Q: The target is a corrinoid adenosyltransferase from Cloacibacillus, and the binder is a 71-residue minibinder.

Target sequence: MAKLVITTKGGDKGTTSLANGERVAKDDRRVELYGTVDECQAALGMARAFCDDEKTALDIYFIEDYLFGAMAYFAKCDYDEPDPAILENMSDRVKDALPDDTMAFVRPGDTKCGAALHLARTIARRAERAATPLFRDGEISEKSYRFLNRLSDVIYLLSLKVDADSKK

Starting design: QTFEESFEALVERFLRRLRELLRLIEKVLEKNDGDPDSYTDEDIAPALKNFFRNFPFQARLLVAQFQQEQQ

Predicted structure:
Amino acid sequence: MAKLVITTKGGDKGTTSLANGERVAKDDRRVELYGTVDECQAALGMARAFCDDEKTALDIYFIEDYLFGAMAYFAKCDYDEPDPAILENMSDRVKDALPDDTMAFVRPGDTKCGAALHLARTIARRAERAATPLFRDGEISEKSYRFLNRLSDVIYLLSLKVDADSKK
Amino acid sequence: QTFEESFEALVERFLRRLRELLRLIEKVLEKNDGDPDSYTDEDIAPALKNFFRNFPFQARLLVAQFQQEQQ
């Protein structure tokens, strides 16, 4: 999806002259950011394919669709800036649905869906790290940076829910 | 691949994803009675809104891509 809509044609190889060395580095950092978000979205798709619970599958589906818009925004397309509140609201609902005896610090991975969600979480954390230099340079806002932080949080909560549900 | 073929592929993907979304929503709504994890309109409406927002943007980008390739 993002490959078709985000890809730009620039010369034969899509390269930029080194005359503006900082410009090339900045282009690579944005590509790294939304490419990592794309990878996270793919891992979420795998998790959804393994997901037996329709409520969790719907939440994953929503995140996948929302990440399409986020990638478009990070690629500087005319699209809405991602809002961390959307993920915070989902996190609150998922947290409230966790069983009271949900164990903290349990390594996710008791189920195929939970394992894929754990992988997606680590990719989301890499996307946040990829965003750090852009945030420090003022190339992305605090709101966008916070969104990426909340992304790994909600995915973690979903992984806990999936593994907890499998024990019922 | 022609523009028409690419647009048809976009429409087919959109419809497959829409069917999956509607299937998930239906299953979630079937489970709501007596379920402490019940989903409300507040949970479902954003998913629908976001899904339908994405398609016109995707179509615009496809058109722009083909215009660029003609230059």
């Amino acid at each position: 999806m993002a490959k078709l809509v985000i890809t730009t044609k620039g010369g034969d190889k899509g390269t930029t002259s080194l005359a503006n060395g900082e410009r090339v580095a900045k282009d690579d950092r944005r590509v790294e950011l939304y490419g990592t978000v794309d990878e996270c979205q793919a891992a979420l798709g795998m998790a959804r394919a393994f997901c037996d619970d329709e409520k969790t599958a719907l939440d994953i589906y929503f995140i996948e669709d929302y990440l399409f818009g986020a990638m478009a925004y990070f690629a500087k397309c005319d699209y809405d800036e991602p809002d961390p509140a959307i993920l915070e609201n989902m996190s609150d609902r998922v947290k409230d649905a966790l069983p009271d005896d949900t164990m903290a610090f349990v390594r996710p991975g008791d189920t195929k869906c939970g394992a894929a969600l754990h992988l997606a979480r680590t990719i989301a954390r890499r996307a946040e790290r990829a965003a750090t230099p852009l945030f420090r340079d003022g190339e992305i806002s605090e709101k966008s940076y916070r969104f990426l932080n909340r992304l790994s949080d909600v995915i973690y909560l979903l992984s806990l829910k999936v593994d907890a549900d499998s024990k019922k | 691949q022609t523009f028409e073929e690419s647009f048809e592929a976009l429409v087919e993907r959109f419809l497959r994803r829409l069917r999956e979304l509607l299937r998930l929503i239906e299953k979630v709504l079937e489970k709501n009675d007596g379920d402490p994890d019940s989903y409300t309109d507040e949970d479902i409406a954003p998913a629908l809104k976001n899904f339908f927002r994405n398609f016109p943007f995707q179509a615009r980008l496809l058109v722009a891509q083909f215009q660029q390739e003609q230059q």

How does the binder sit?

A: All structures and outcomes here are computed by a prediction model, and none is measured in an experiment. The binder lays two helices against a mostly helical surface. On the first, Leu21, Leu24, Ile25 and Val28 cover a patch around the target's Leu58 and Tyr61. In the connecting loop, Tyr39 hydrogen-bonds to the target's Lys55, Asp59 and Arg93. The second helix runs past the target's Phe62, Tyr66 and Phe68 to a loop, where the binder's Arg53 pairs with Asp80.

Q: The first trial is A47F, in the binder's second helix. What happens?

A: Predicted binding is improved. Alanine touches only the target's Phe62, whereas phenylalanine also reaches Tyr66, Ile86 and Met90. The ring probably fills a hydrophobic hollow that a methyl group leaves mostly empty. A47F becomes part of the parent sequence.

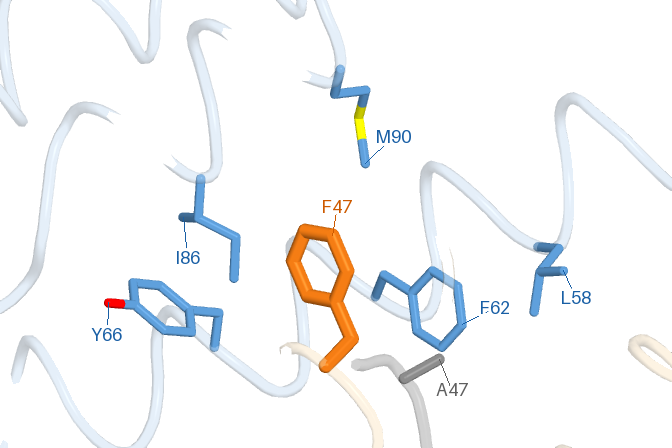
A47F beside the target's Phe62, Tyr66, Ile86 and Met90, with the old side chain gray, the new one orange and target residues blue. Here and below, any dashes link polar atoms that lie close in one sampled model; some don't hold up in repeat predictions, and the text doesn't count them.

Q: What about K27P with F57Y, one in each helix?

A: The pair comes out far behind in the prediction. Proline still meets the target's Glu54, and tyrosine keeps phenylalanine's partners, Phe68, Ala72, Cys77 and Tyr79, so these contacts explain little. Proline may strain the helix, or the added hydroxyl may fit poorly.

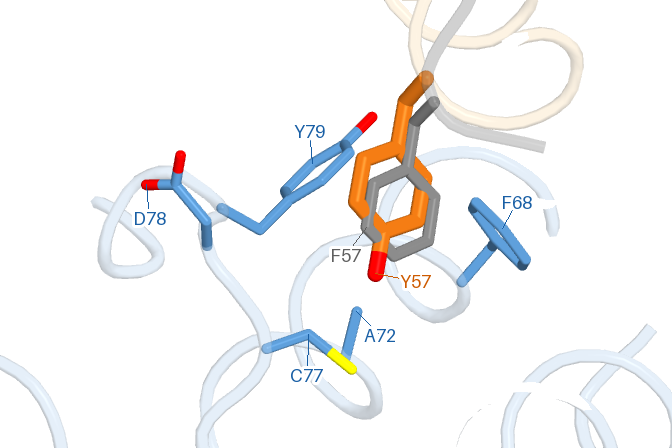
F57Y with the target's Phe68, Ala72, Cys77 and Tyr79.

Q: And L24A together with N54Y?

A: This ranks far lower, and the model cannot place the binder reliably. In the parent sequence, Leu24 rests against the target's Ala57, Leu58 and Tyr61, and Asn54 against Phe68. One side chain shrinks while the other grows, and either could be responsible.

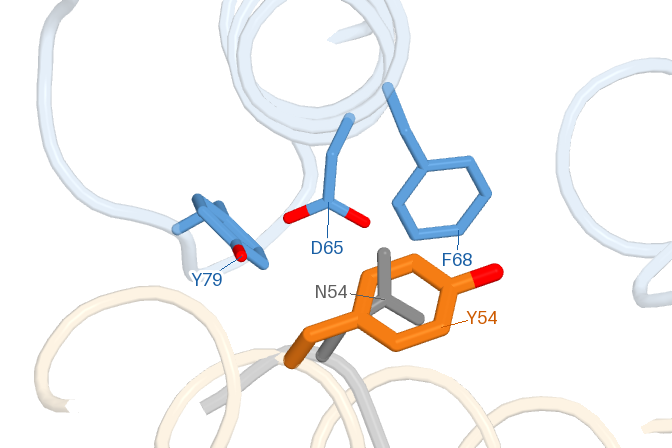
N54Y laid onto the earlier design's pose, near the target's Asp65, Phe68 and Tyr79.

Q: What does L24A do alone?

A: It is predicted to be strongly deleterious, again with no dependable placement. Alanine is probably too short to cover the target's Leu58 and Tyr61 as leucine does. This mutation could account for the previous result, leaving the effect of N54Y unknown.

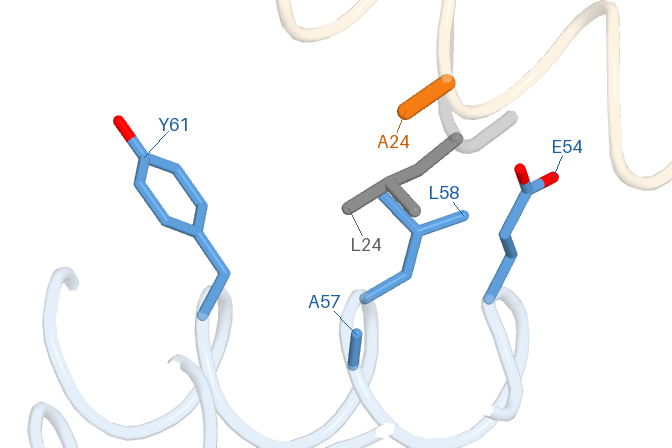
L24A with the target's Glu54, Ala57, Leu58 and Tyr61.

Q: How do E42P and D43E fare, early in the second helix?

A: Predicted binding is greatly reduced. The binder's Glu42 only grazes the target's Asn89, but Asp43 hydrogen-bonds to it and forms a salt bridge with Arg93. Neither replacement holds a contact, and the binder moves. Keeping the negative charge at 43 is not enough here, though the proline may be the cause.

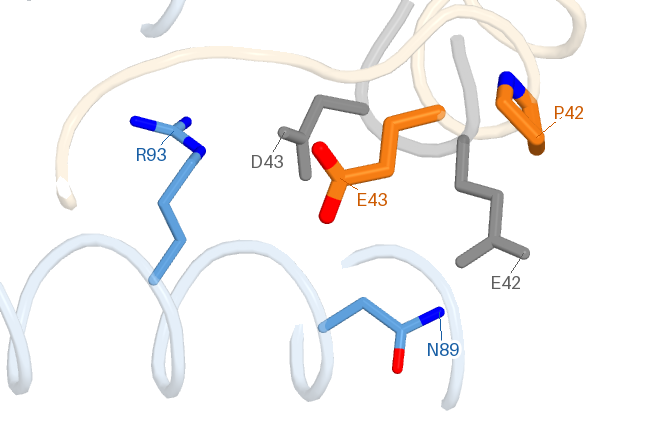
D43E and E42P near the target's Asn89 and Arg93.

Q: Further along that helix, what about F57V with R60N?

A: They rank much lower. Valine keeps the target's Tyr79 but gives up Phe68, Ala72 and Cys77, and asparagine loses arginine's faint contact with Asp78. Removing the ring looks the likelier cost, although the trial does not separate the two.

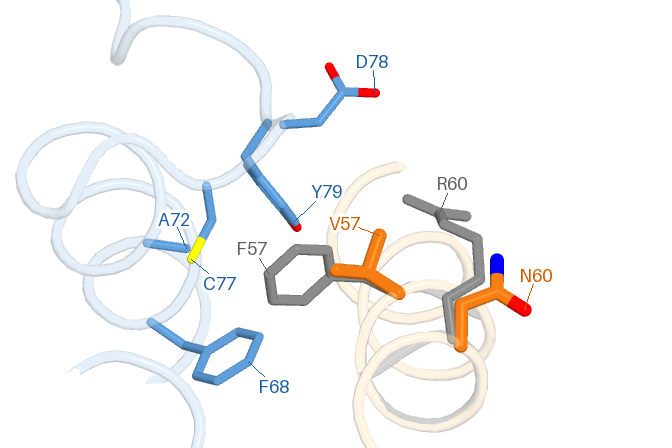
F57V and R60N with the target's Phe68, Ala72, Cys77, Asp78 and Tyr79.

Q: What does L21R do in the first helix?

A: It falls far behind in the prediction. Leucine lies against the target's Tyr61 and Phe62. Arginine keeps Tyr61 and gains a salt bridge to Asp65, but loses Phe62. The new ion pair apparently cannot repay the cost of putting a charge in a hydrophobic patch.

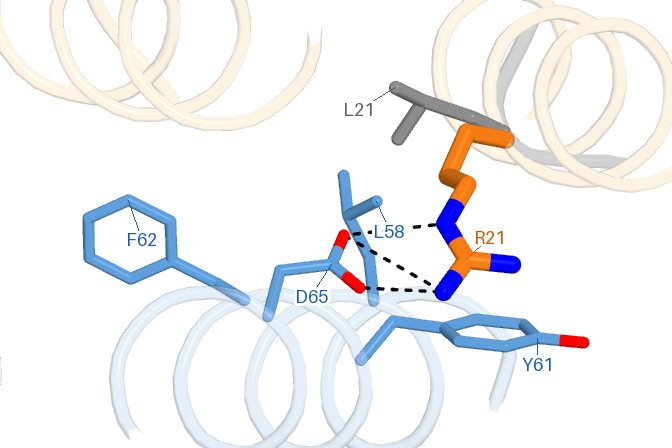
L21R with the target's Leu58, Tyr61, Phe62 and Asp65.

Q: And F51S, in the second helix?

A: Predicted binding is sharply reduced. Phenylalanine leans on the target's Tyr61 and Asp65, while serine merely brushes Asp65. The binder's Pro46 and Phe47 also lose Ile86, which suggests that the ring helps seat the surrounding helix.

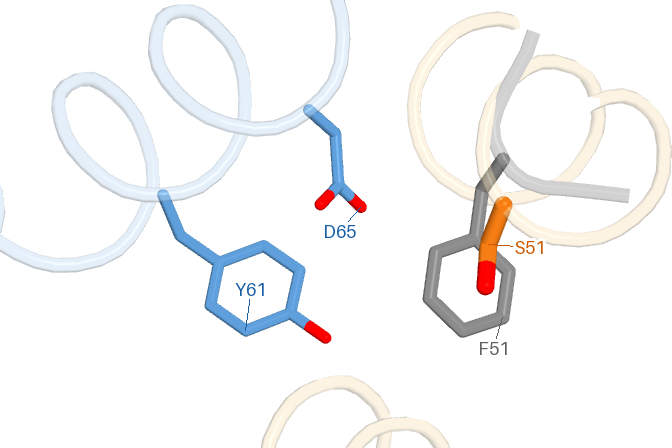
F51S beside the target's Tyr61 and Asp65.

Q: What if L21R is combined with N50V?

A: The combination ranks far lower, with no trustworthy pose. Valine cannot make the side-chain hydrogen bonds that the binder's Asn50 offers the target's Asp65 and Tyr79. But L21R is already very costly alone, so this says little about valine.

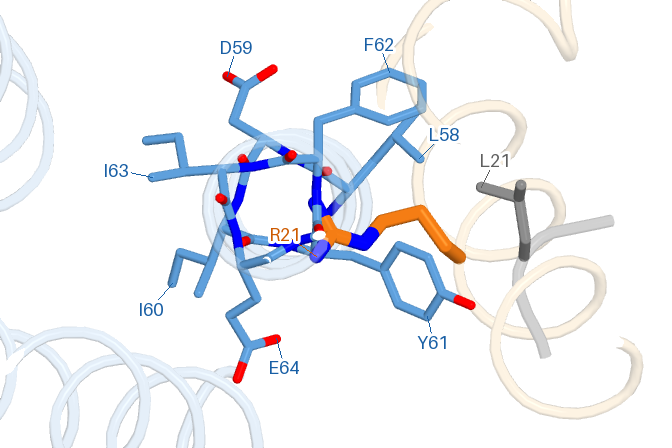
L21R laid onto the earlier design's pose, near the target's Leu58, Tyr61, Phe62 and Asp65.

Q: How does R13V, in the first helix, turn out?

A: It comes out behind in the prediction. Neither side chain keeps a lasting hold on the target, so direct contacts do not explain the drop. Among other rearrangements, the binder's Leu21 and Ile44 lose the target's Phe62. Valine's weaker preference for helices may contribute.

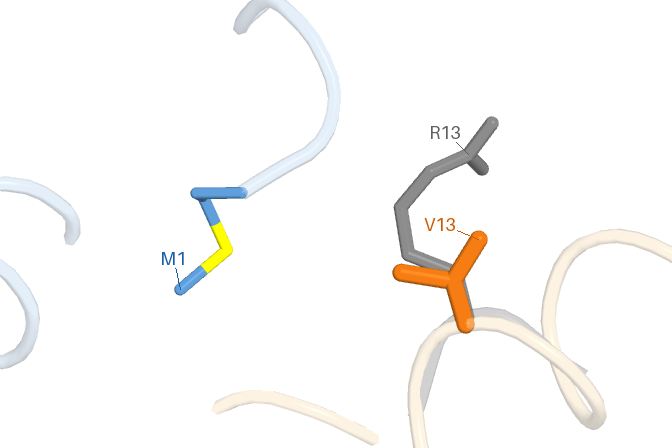
R13V with the target's Met1.

Q: What about N50V with Q58E, both in the second helix?

A: Together they are predicted to be beneficial. Valine gives up asparagine's hydrogen bonds and nestles against the target's Asp65 and Tyr66, while glutamate touches Phe68 as glutamine does. The binder's Asp37 also gains a salt bridge to the target's Lys55. A nonpolar group may suit the spot beside Tyr66, but neither mutation can be credited separately. Both join A47F in the parent sequence.

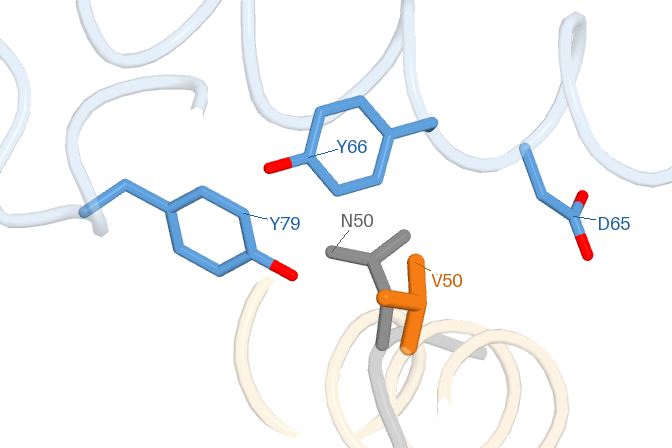
N50V with the target's Asp65, Tyr66 and Tyr79.

Q: On this parent sequence, what do L21R and Y39Q do?

A: They rank far lower, and the binder's position becomes uncertain. Besides replacing Leu21, the pair removes the loop tyrosine that lies across the target's Lys55, Leu58, Asp59 and Arg93. Given how L21R behaves earlier, glutamine's share is unclear.

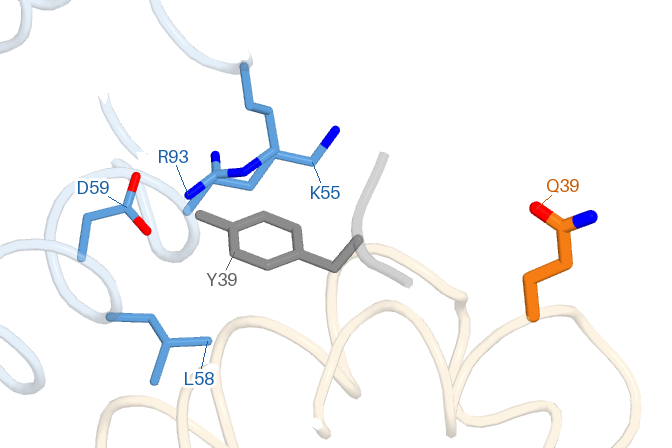
Y39Q laid onto the earlier design's pose, near the target's Lys55, Leu58, Asp59 and Arg93.

Q: And L21R with R53K?

A: Predicted binding is heavily reduced, and no convincing complex emerges. In the parent sequence, Arg53 lies along the target's Tyr79 and pairs with Asp80. Lysine preserves the charge, but its effect is entangled with the loss of Leu21.

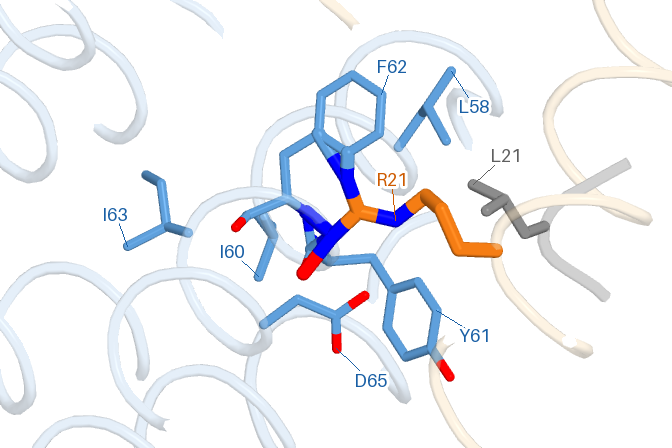
L21R among the target's Leu58, Tyr61, Phe62 and Asp65.

Q: How does L21R fare by itself, now that Val50 and Glu58 are present?

A: It is predicted to be strongly deleterious here too, this time without a reliable pose. Every variant with this arginine ranks far lower, which supports the inference that the target's Tyr61 and Phe62 need a hydrophobic partner.

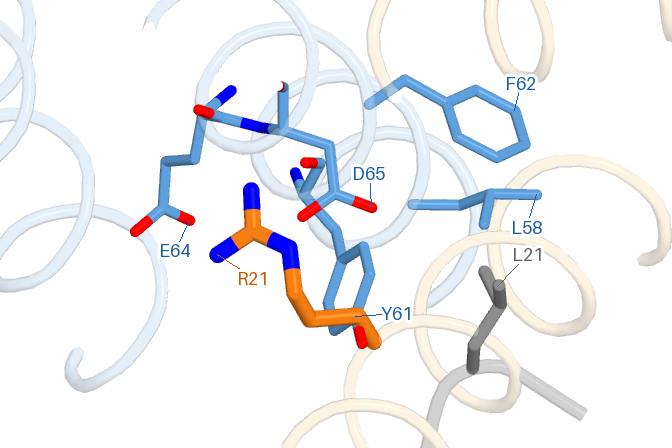
L21R laid onto the earlier design's pose, beside the target's Leu58, Tyr61, Phe62 and Asp65.

Q: And R53K by itself?

A: It lands far behind in the prediction. The binder settles differently, lysine holds neither Tyr79 nor Asp80 of the target, and the binder's Leu21, Leu24 and Phe47 lose aromatic partners. Arginine's flat, branched tip may secure this site more dependably.

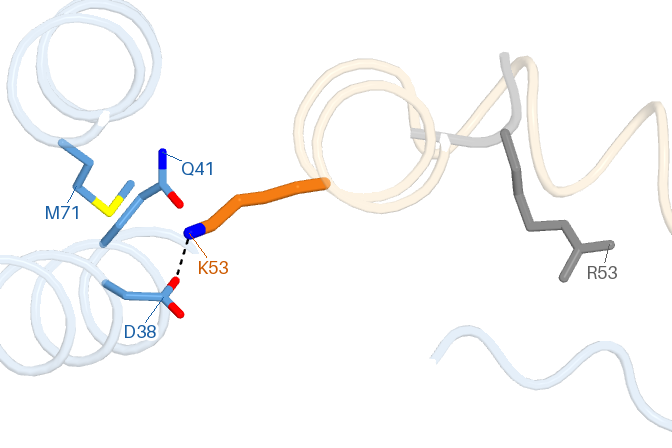
R53K with the old binder laid onto the new pose, near the target's Asp38, Gln41 and Met71.

Q: What happens when Y39Q accompanies R53K?

A: The pair ranks lower, though by less than R53K alone. Glutamine keeps none of tyrosine's contacts, and the binder's Asp37 and Asp43 lose their salt bridges to the target's Lys55 and Arg93. Yet lysine now retains Tyr79 and Asp80, so it can make arginine's contacts in some settings. The contacts do not explain why the double mutation costs less.

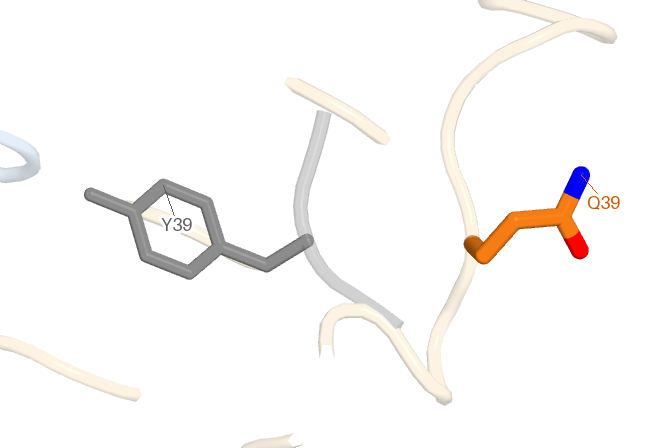
Y39Q with the old binder laid onto the new pose and no target residue close enough to draw.

Q: What about R13N with P46L, one in each helix?

A: Predicted binding is greatly reduced, and the model finds no secure placement. In the parent sequence, Arg13 has no stable partner on the target and Pro46 only skims Ile86. Such sparse contacts leave the cause open, although a change in the binder's own shape is plausible.

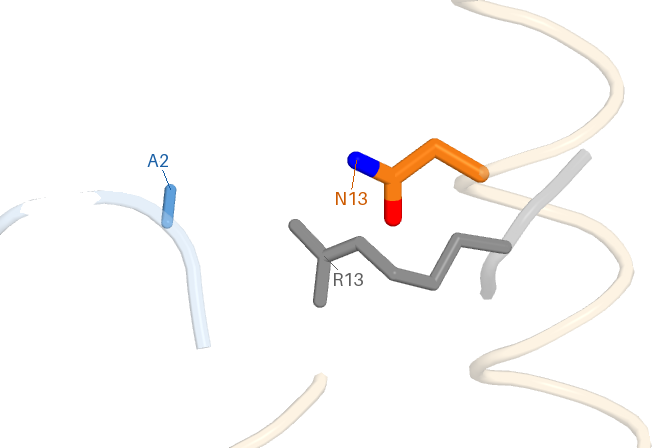
R13N laid onto the earlier design's pose, near the target's Ala2.

Q: And F7L with P46L?

A: These also rank far lower, with the pose unresolved. The binder's Phe7, in the first helix, makes no persistent contact with the target. Sharing P46L with the previous trial casts suspicion on losing the proline, but that mutation is never tested alone.

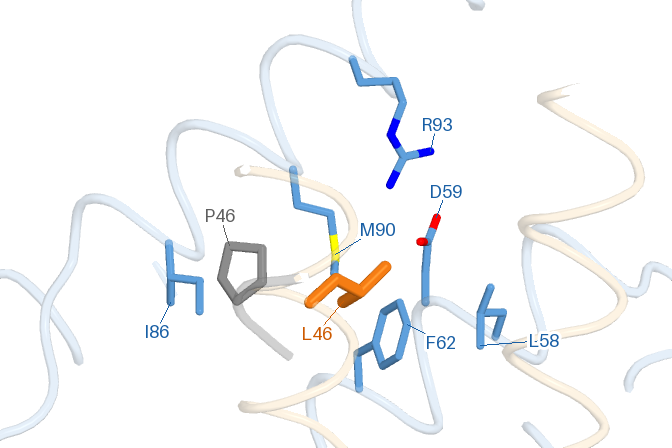
P46L laid onto the earlier design's pose, near the target's Phe62, Ile86, Met90 and Arg93.

Q: Which design is best overall?

A: The one carrying A47F, N50V and Q58E. It comes out far ahead of the start in the prediction, and its interface is modelled with confidence.

Final design: QTFEESFEALVERFLRRLRELLRLIEKVLEKNDGDPDSYTDEDIAPFLKVFFRNFPFEARLLVAQFQQEQQ

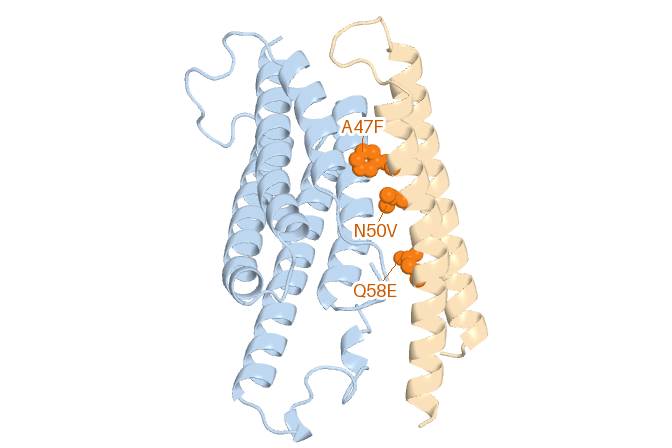
The whole final complex, with the target pale blue, the binder pale orange and side chains that differ from the start as orange spheres.

Q: What does this target want from a binder?

A: The predictions favor broad hydrophobic coverage. Single mutations give the clearest evidence: leucines at binder positions 21 and 24 over the target's Leu58, Tyr61 and Phe62, phenylalanine at 51 against Tyr61, and a large ring at 47 reaching Phe62, Tyr66, Ile86 and Met90. Paired mutations more tentatively support keeping Phe57 by the target's Phe68 and Tyr79, and adopting Val50 together with Glu58.

Around that core, they favor the binder's Arg53 facing the target's Tyr79 and Asp80 and, less certainly, Tyr39 and Asp43 engaging Arg93. They disfavor shrinking the core side chains, putting arginine at 21 even for a salt bridge, and assuming that lysine can stand in for arginine. New helix prolines and the loss of Pro46 deserve caution, as does changing Arg13, despite its lack of direct contact.